# Editing a minibinder against a trypanosomatid membrane protein

One lysine stands out at this site, reaching from a helix beside a stretch of largely nonpolar surface. It belongs to our target, a transmembrane protein from Trypanosomatidae.

Target sequence: MVNLSAKFHISASNHREFHIYYLAKHSKKWTRRMHLIGTAVGVVGTAVSVMRMSAIGATVSAVAGVMICWAGDAIVEKTQPTTFKNPIWSAMSNFKMAASMLKGDMSI

Starting binder: PLEEEVEDSAILLFILIHFHLFLNVWINQLQAYAAAKAAAGGGGSKKLVKIAKKIIKILKKIQKKIKKLIKKTMKELKKKIEELEEEEAQ

A model of the two together, with the target as the first chain:
């Protein structure tokens, strides 16, 4: 049986529906781990750079975090990042997924 | 349902606040850059100062929109938390 939901162009009407699609597109453990790592790098690096008032540091940290996430998408999941479909809902879903992993609701 | 809506609003607020702070650091550093270049003088410096001031204006416009979104998201989050508390009191 082929996963028919992956073949349809699903048009989500809210973030809750988009998040189901998001988790399906980040199905492999190493994809999710790379997103967790990329999120940590981006958030911590940006926070430190903001406290040091370094705009370049904040930008480099944010870009590095995104590149780690997208590397997981491209190399492990072998998909196009969902960011290009909806950047805000993708960012929200990325943090929601990271929180689920840290709370123990999703395996690491 | 309502708990997920609270979580989603909180995550969006987190993203918006951090982007606001990111923009603030850039605006502050570009203002300092423009001031330093204006004091140093020179023909090339005048062009760089004009470009920096133009970028600052754009970033301030974006930051104003983000502040409005933060206010809106905070109102929505507060309302959803109150609704959740009413449900749990039953």
């Amino acid at each position: 049986m082929v996963n028919l939901s992956a073949k349809f162009h699903i048009s989500a009407s809210n973030h809750r529906e988009f998040h189901i699609y998001y988790l399906a597109k980040h199905s492999k453990k190493w994809t999710r781990r790379m997103h967790l790592i990329g999120t940590a790098v981006g958030v911590v690096g940006t926070a430190v750079s903001v406290m040091r008032m370094s705009a370049i540091g904040a930008t480099v940290s944010a870009v590095a975090g995104v590149m780690i996430c997208w590397a997981g998408d491209a190399i492990v999941e072998k998909t196009q990042p969902t960011t290009f479909k909806n950047p805000i809902w993708s960012a929200m879903s990325n943090f929601k997924m990271a929180a689920s992993m840290l709370k123990g609701d999703m395996s690491i | 349902p309502l708990e997920e809506e609270v979580e989603d609003s909180a995550i969006l607020l987190f993203i918006l606040i951090h982007f606001h702070l990111f923009l603030n650091v850039w605006i502050n550093q570009l203002q300092a850059y423009a001031a330093a270049k204006a004091a140093a003088g020179g023909g090339g410096s005048k062009k760089l100062v004009k470009i920096a001031k133009k970028i600052i204006k754009i970033l301030k416009k974006i930051q104003k929109k983000i502040k409005k979104l933060i206010k809106k998201t905070m109102k929505e989050l507060k309302k959803k938390i109150e609704e959740l508390e009413e449900e749990e009191a039953q």

The 90-residue binder lays its first helix across the target, from that lysine, K96, past M92 and F95 to M53 and A55. All structures and binding outcomes here come from computed predictions, not measurements. Each trial edits the best binder so far, called the parent.

## Trial 1: E4Q

Problem: What does removing a charge with E4Q do?

Solution: Predicted affinity holds about level, and the parent stays. Glutamine gives up salt bridges to target R16 and K96, suggesting that these add little here.

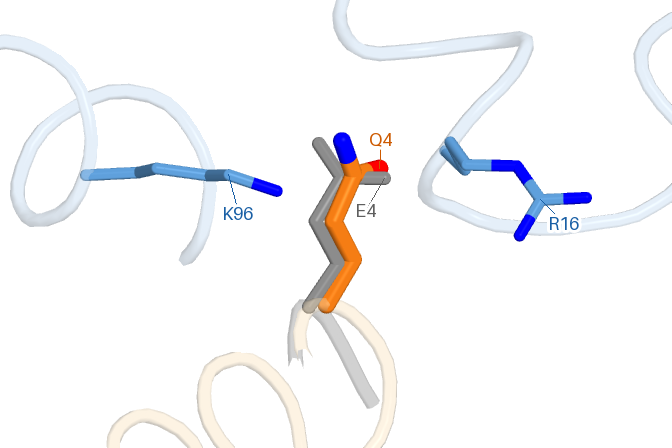
E4Q near target R16 and K96, with the old side chain gray, the new orange and target residues blue. These views use one predicted model apiece and draw its polar contacts as dashes; the discussion ignores those that don't recur across predictions.

## Trial 2: E4Y+Q29I

Problem: How does the less polar pairing E4Y+Q29I fare?

Solution: It is expected to reduce affinity. No reliable pose emerges, but tyrosine cannot form salt bridges, and isoleucine cannot replace Q29's hydrogen bonds to the target backbone at M53 and A55.

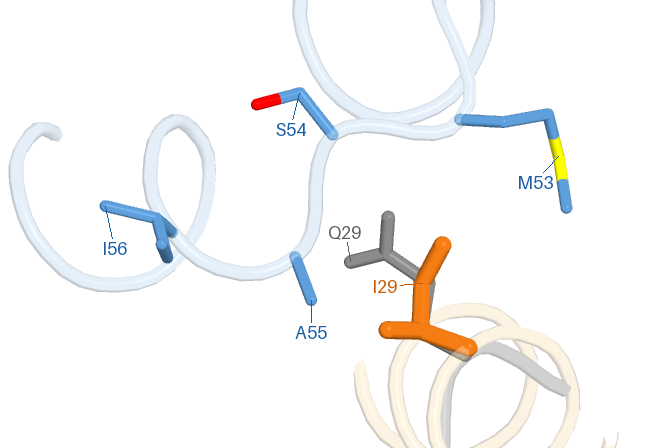
Q29I beside target M53, S54, A55 and I56.

## Trial 3: I11D+I15N

Problem: What if I11D+I15N makes two isoleucines polar?

Solution: The predicted effect is strongly negative, with the binder's placement uncertain. Both isoleucines rest against target M92, and I15 also meets target A91 and F95. Burying polar groups there is probably costly.

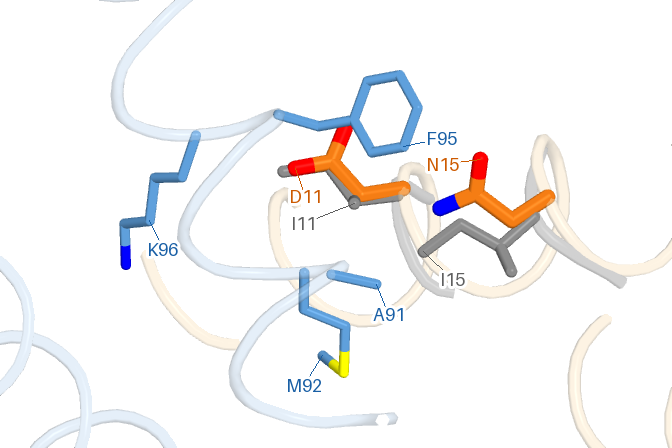
I11D+I15N overlaid on the parent's pose, near target A91, M92, F95 and K96.

## Trial 4: I11M

Problem: Does I11M, exchanging nonpolar residues, matter?

Solution: It is expected to hurt badly, and yields no dependable pose. Greasiness alone seems insufficient: isoleucine's compact, branched shape may be what fits against target M92 and K96.

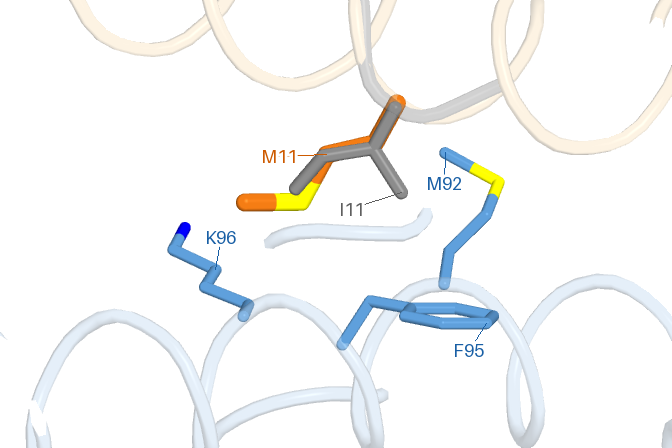
I11M beside target M92, F95 and K96.

## Trial 5: L12F+I15M

Problem: What comes of L12F+I15M?

Solution: This is a better predicted binder and becomes the parent. F12 keeps leucine's contact with target M92 and adds I88, while M15 still covers target A91, M92 and F95. Fuller nonpolar packing may explain the gain, though neither edit is tested alone.

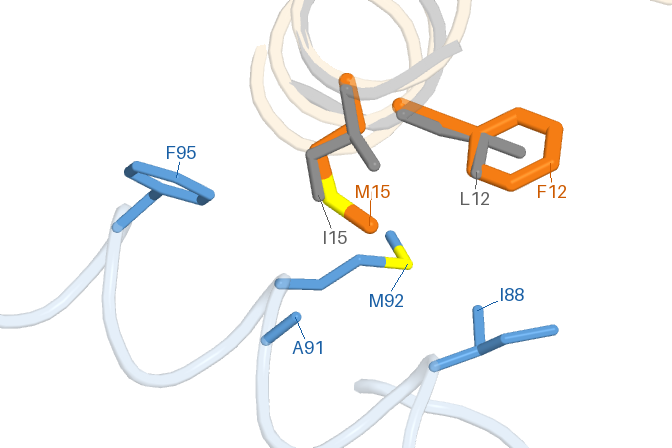
L12F+I15M among target I88, A91, M92 and F95.

## Trial 6: F22H+A38E

Problem: How does added polarity from F22H+A38E play out?

Solution: Predicted affinity falls sharply. F22 lay against target A58 and T59; H22 keeps A58 and hydrogen-bonds to target T46, as binder H18 now does too. Binder Q29 loses its hydrogen bond to target A55, and position 38 makes no lasting contact either way. The two histidines may shift the helix unfavorably.

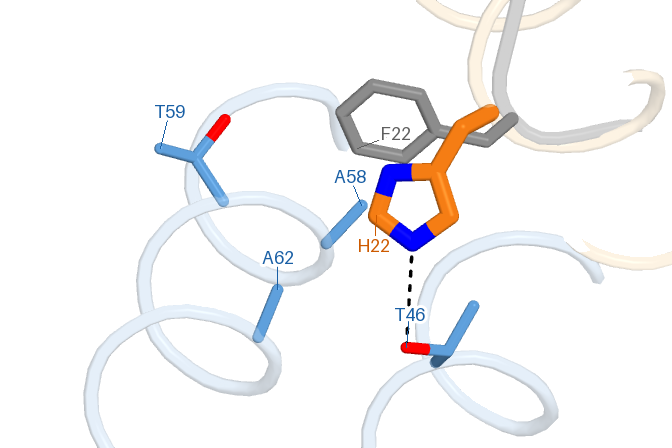
F22H near target T46, A58, T59 and A62.

## Trial 7: I11Y+Q29A

Problem: What if I11Y+Q29A enlarges one side chain and trims another?

Solution: The result is a far poorer predicted binder, with no settled pose. Tyrosine may crowd target M92, F95 and K96, while alanine cannot make glutamine's hydrogen bonds to the target backbone.

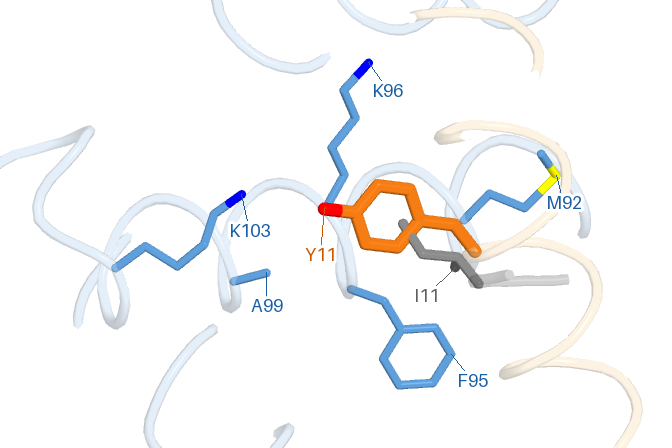
I11Y among target M92, F95, K96, A99 and K103.

## Trial 8: P1G+F22H

Problem: What does P1G+F22H do?

Solution: The pair is expected to reduce affinity greatly. It replaces a proline touching target R16 and a phenylalanine touching target A58 and T59. Without a trustworthy pose, the cause remains open.

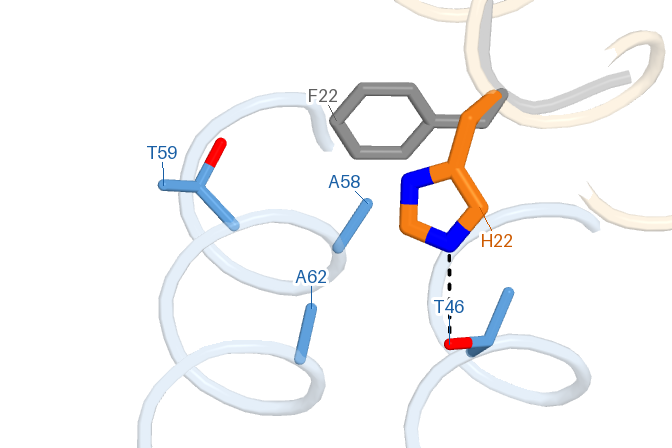
F22H with target T46, A58, T59 and A62.

## Trial 9: H18I+Q29H

Problem: What happens when H18I+Q29H removes one histidine and adds another?

Solution: The predicted effect is positive, and both edits carry forward. H29 leans on target A55 without glutamine's hydrogen bonds, position 18 still lacks a steady partner, and binder L21 gains contact with target V50. These contacts do not clearly explain the improvement.

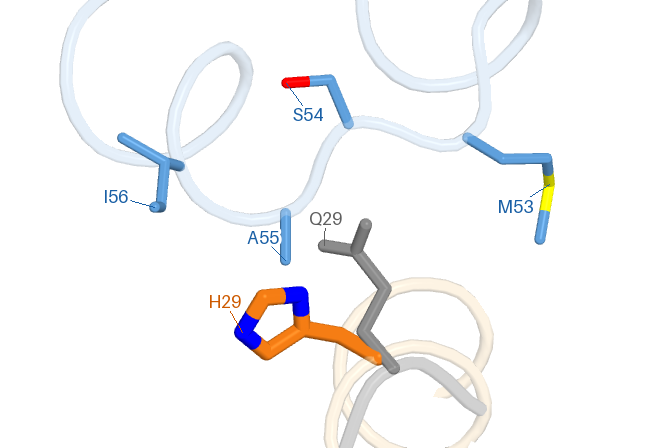
Q29H beside target M53, S54, A55 and I56.

## Trial 10: E4Q+H29M

Problem: How does E4Q+H29M compare with the new parent?

Solution: It is expected to hurt severely, and cannot be placed reliably. The salt bridges to target R16 and K96 go, as does the ring against target A55. E4Q was neutral earlier, which points to H29M, although the parent has since changed.

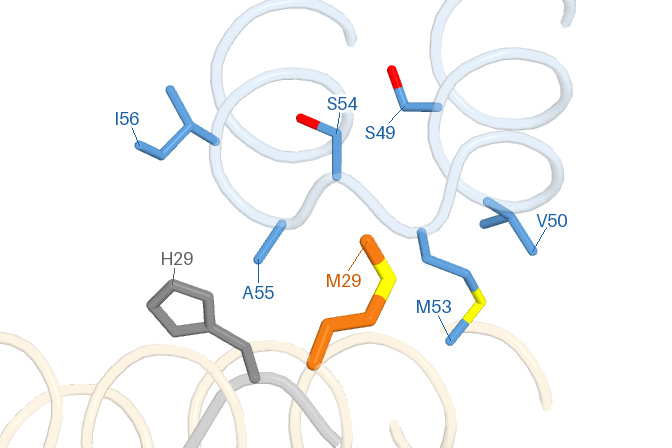
H29M near target V50, M53, S54 and A55.

## Trial 11: L21Q

Problem: Does a polar amide from L21Q change things?

Solution: Predicted binding is essentially unchanged, so L21 stays. Both side chains touch target V50, and glutamine's methylene groups may be enough for that contact.

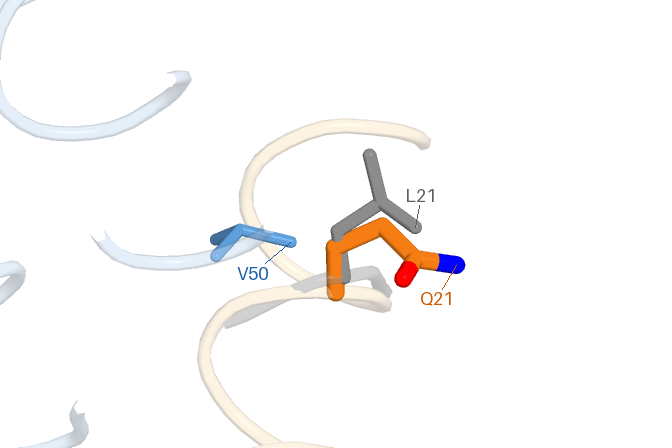
L21Q beside target V50.

## Trial 12: V25M+N28L

Problem: What is the effect of V25M+N28L?

Solution: It makes a poorer predicted binder. M25 keeps target V50 and A55 but loses M53 and S54, and L28 only grazes target M53, where asparagine sat closely. A looser hold on this loop may outweigh new contacts elsewhere.

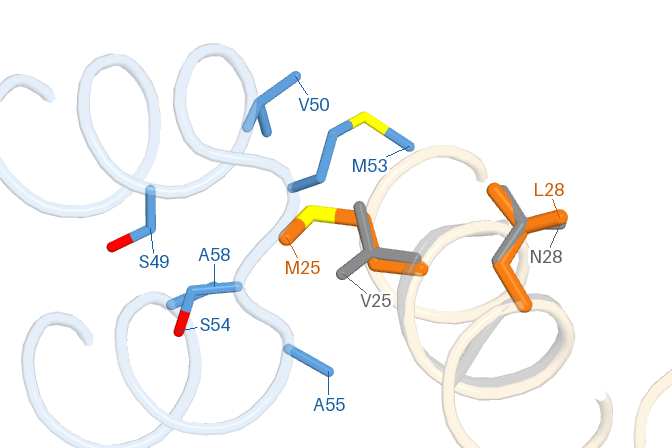
V25M+N28L around target V50, M53, S54 and A55.

## Trial 13: P1W+D8Y

Problem: What do two aromatic rings, P1W+D8Y, bring?

Solution: A large loss of affinity is predicted, and the pose is unresolved. P1 hardly meets the target, whereas D8 hydrogen-bonds to target H15 and pairs with K96, so losing the aspartate is the likelier cause.

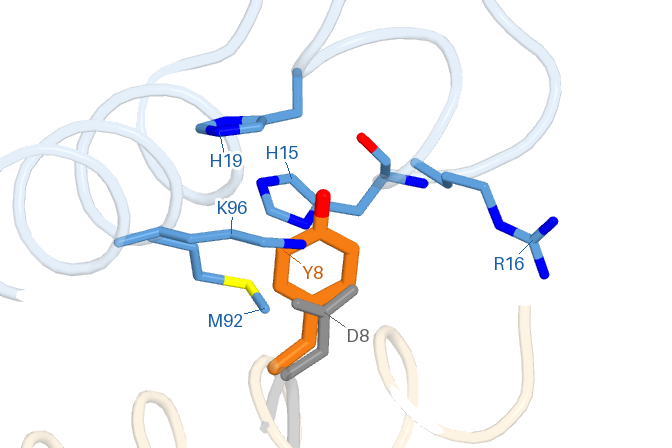
D8Y overlaid on the parent's pose, near target H15, R16, M92 and K96.

## Trial 14: F22H

Problem: How does F22H fare alone on the current parent?

Solution: It is expected to enhance affinity and is kept. Histidine retains the contact with target A58 and trades T59 for a hydrogen bond to T46, whose hydroxyl suits a polar ring. That bond also formed in trial 6, so context apparently matters: the companion edits of trials 6 and 8 are absent, and the parent now carries I18 and H29.

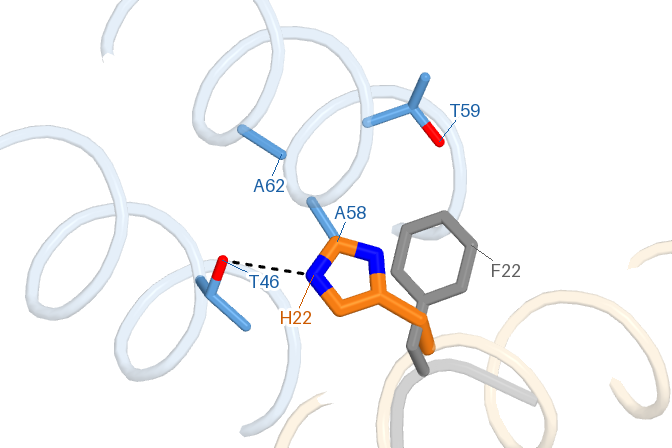
F22H among target T46, A58, T59 and A62.

## Trial 15: I18G

Problem: What follows when I18G removes a side chain?

Solution: The predicted effect is neutral, and I18 remains. Isoleucine only brushes target V43 and F95, so glycine probably forfeits little packing.

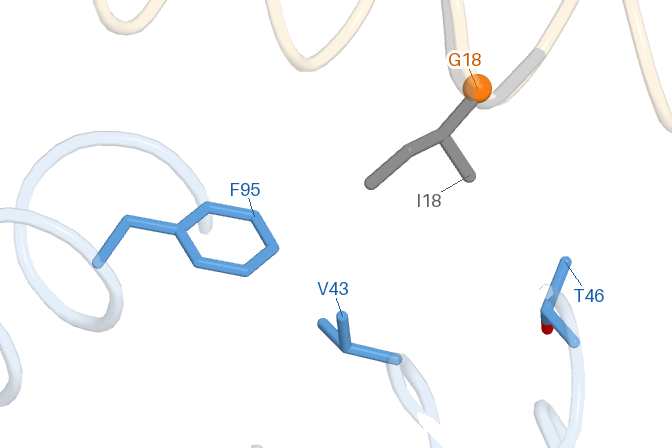
I18G near target V43, T46 and F95.

## Trial 16: S9D+Q31E

Problem: Do the two acids of S9D+Q31E make a difference?

Solution: They are expected to hurt. Neither position consistently touches the target before or after, so contacts offer no explanation. Aspartate's low helix propensity might contribute.

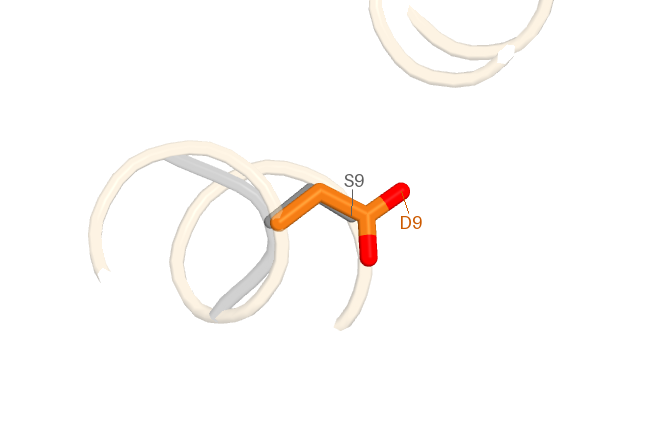
S9D, with no target residue close enough to draw.

## Trial 17: D8H

Problem: What does swapping acid for ring with D8H do?

Solution: Predicted affinity drops steeply, leaving no convincing pose. Histidine can hydrogen-bond but lacks the negative charge to pair with target K96, and it may fit poorly beside target H15 and M92.

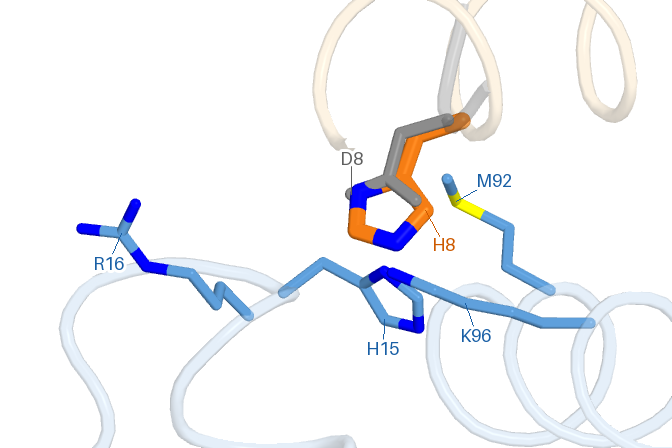
D8H overlaid on the parent's pose, near target H15, R16, M92 and K96.

## Trial 18: I11F+N28W

Problem: How does the interface take the larger I11F+N28W?

Solution: This is a much poorer predicted binder. F11 reaches target A99 but leaves M92, while W28 still meets target M53. Binder M15 also loses M92, and binder H22's hydrogen bond moves from target T46 to the A58 backbone. The added bulk may unseat the helix.

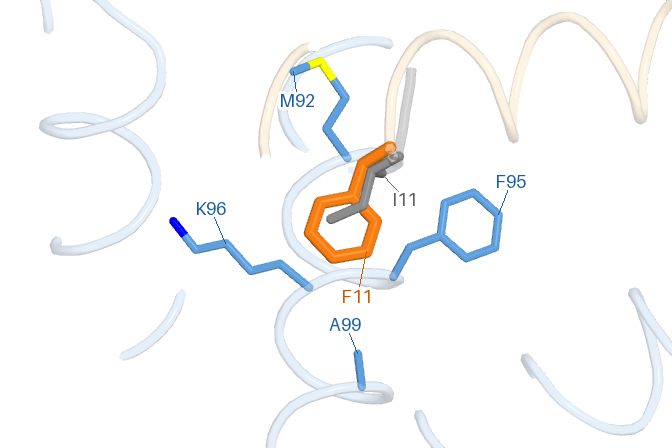
I11F among target M92, F95, K96 and A99.

## Trial 19: W26L

Problem: What does the smaller side chain of W26L change?

Solution: It is expected to reduce affinity substantially. Tryptophan covers target A55 and I56 and hydrogen-bonds to T59, whereas leucine scarcely reaches A55. Both the indole's breadth and its NH group probably count.

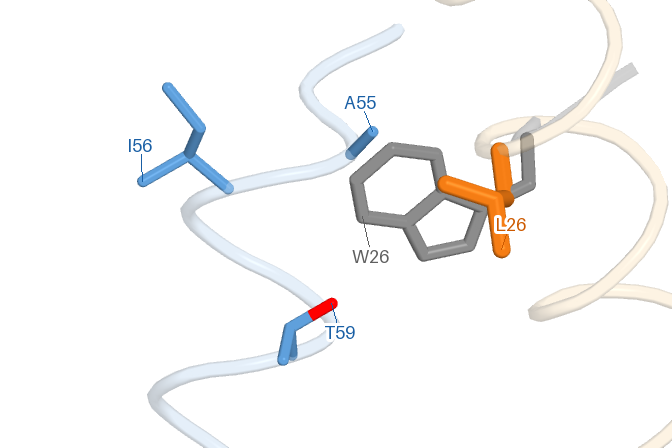
W26L beside target A55, I56 and T59.

## The design with L12F+I15M+H18I+F22H+Q29H

The best design combines the edits of trials 5, 9 and 14, and is a far better predicted binder than the start.

Final sequence: PLEEEVEDSAIFLFMLIIFHLHLNVWINHLQAYAAAKAAAGGGGSKKLVKIAKKIIKILKKIQKKIKKLIKKTMKELKKKIEELEEEEAQ

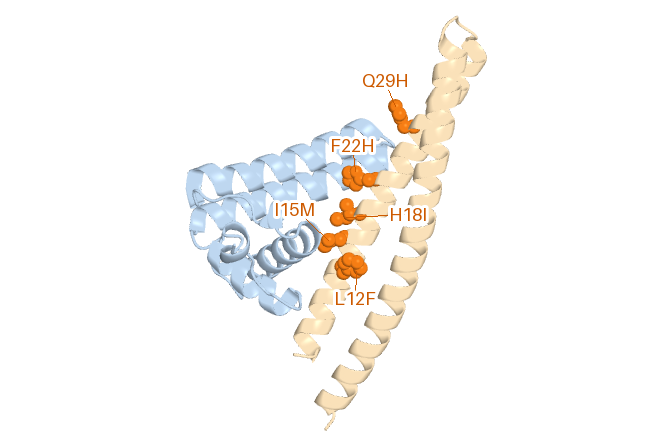
The final complex, with the target pale blue, the binder pale orange and changed side chains as orange spheres.

## What this target wants

The predictions favor a helix with aspartate at position 8, facing target H15 and K96, followed by nonpolar side chains over target M92 and F95. Isoleucine is preferred at 11, where every variant with a charged, longer or aromatic replacement fares much worse. Binder F12 and M15 are favored as a pair.

Farther along, the models favor tryptophan at 26 against target A55, I56 and T59, and histidine at 22 for target T46, at least alongside binder I18 and H29. Binder V25 and N28 are best kept beside the target's M53 loop.

Binder positions 4, 18 and 21 each tolerate a substitution with little predicted change. The predictions argue against removing the acid at 8, making 11 and 15 polar together, shrinking 26, or adding acids at both 9 and 31.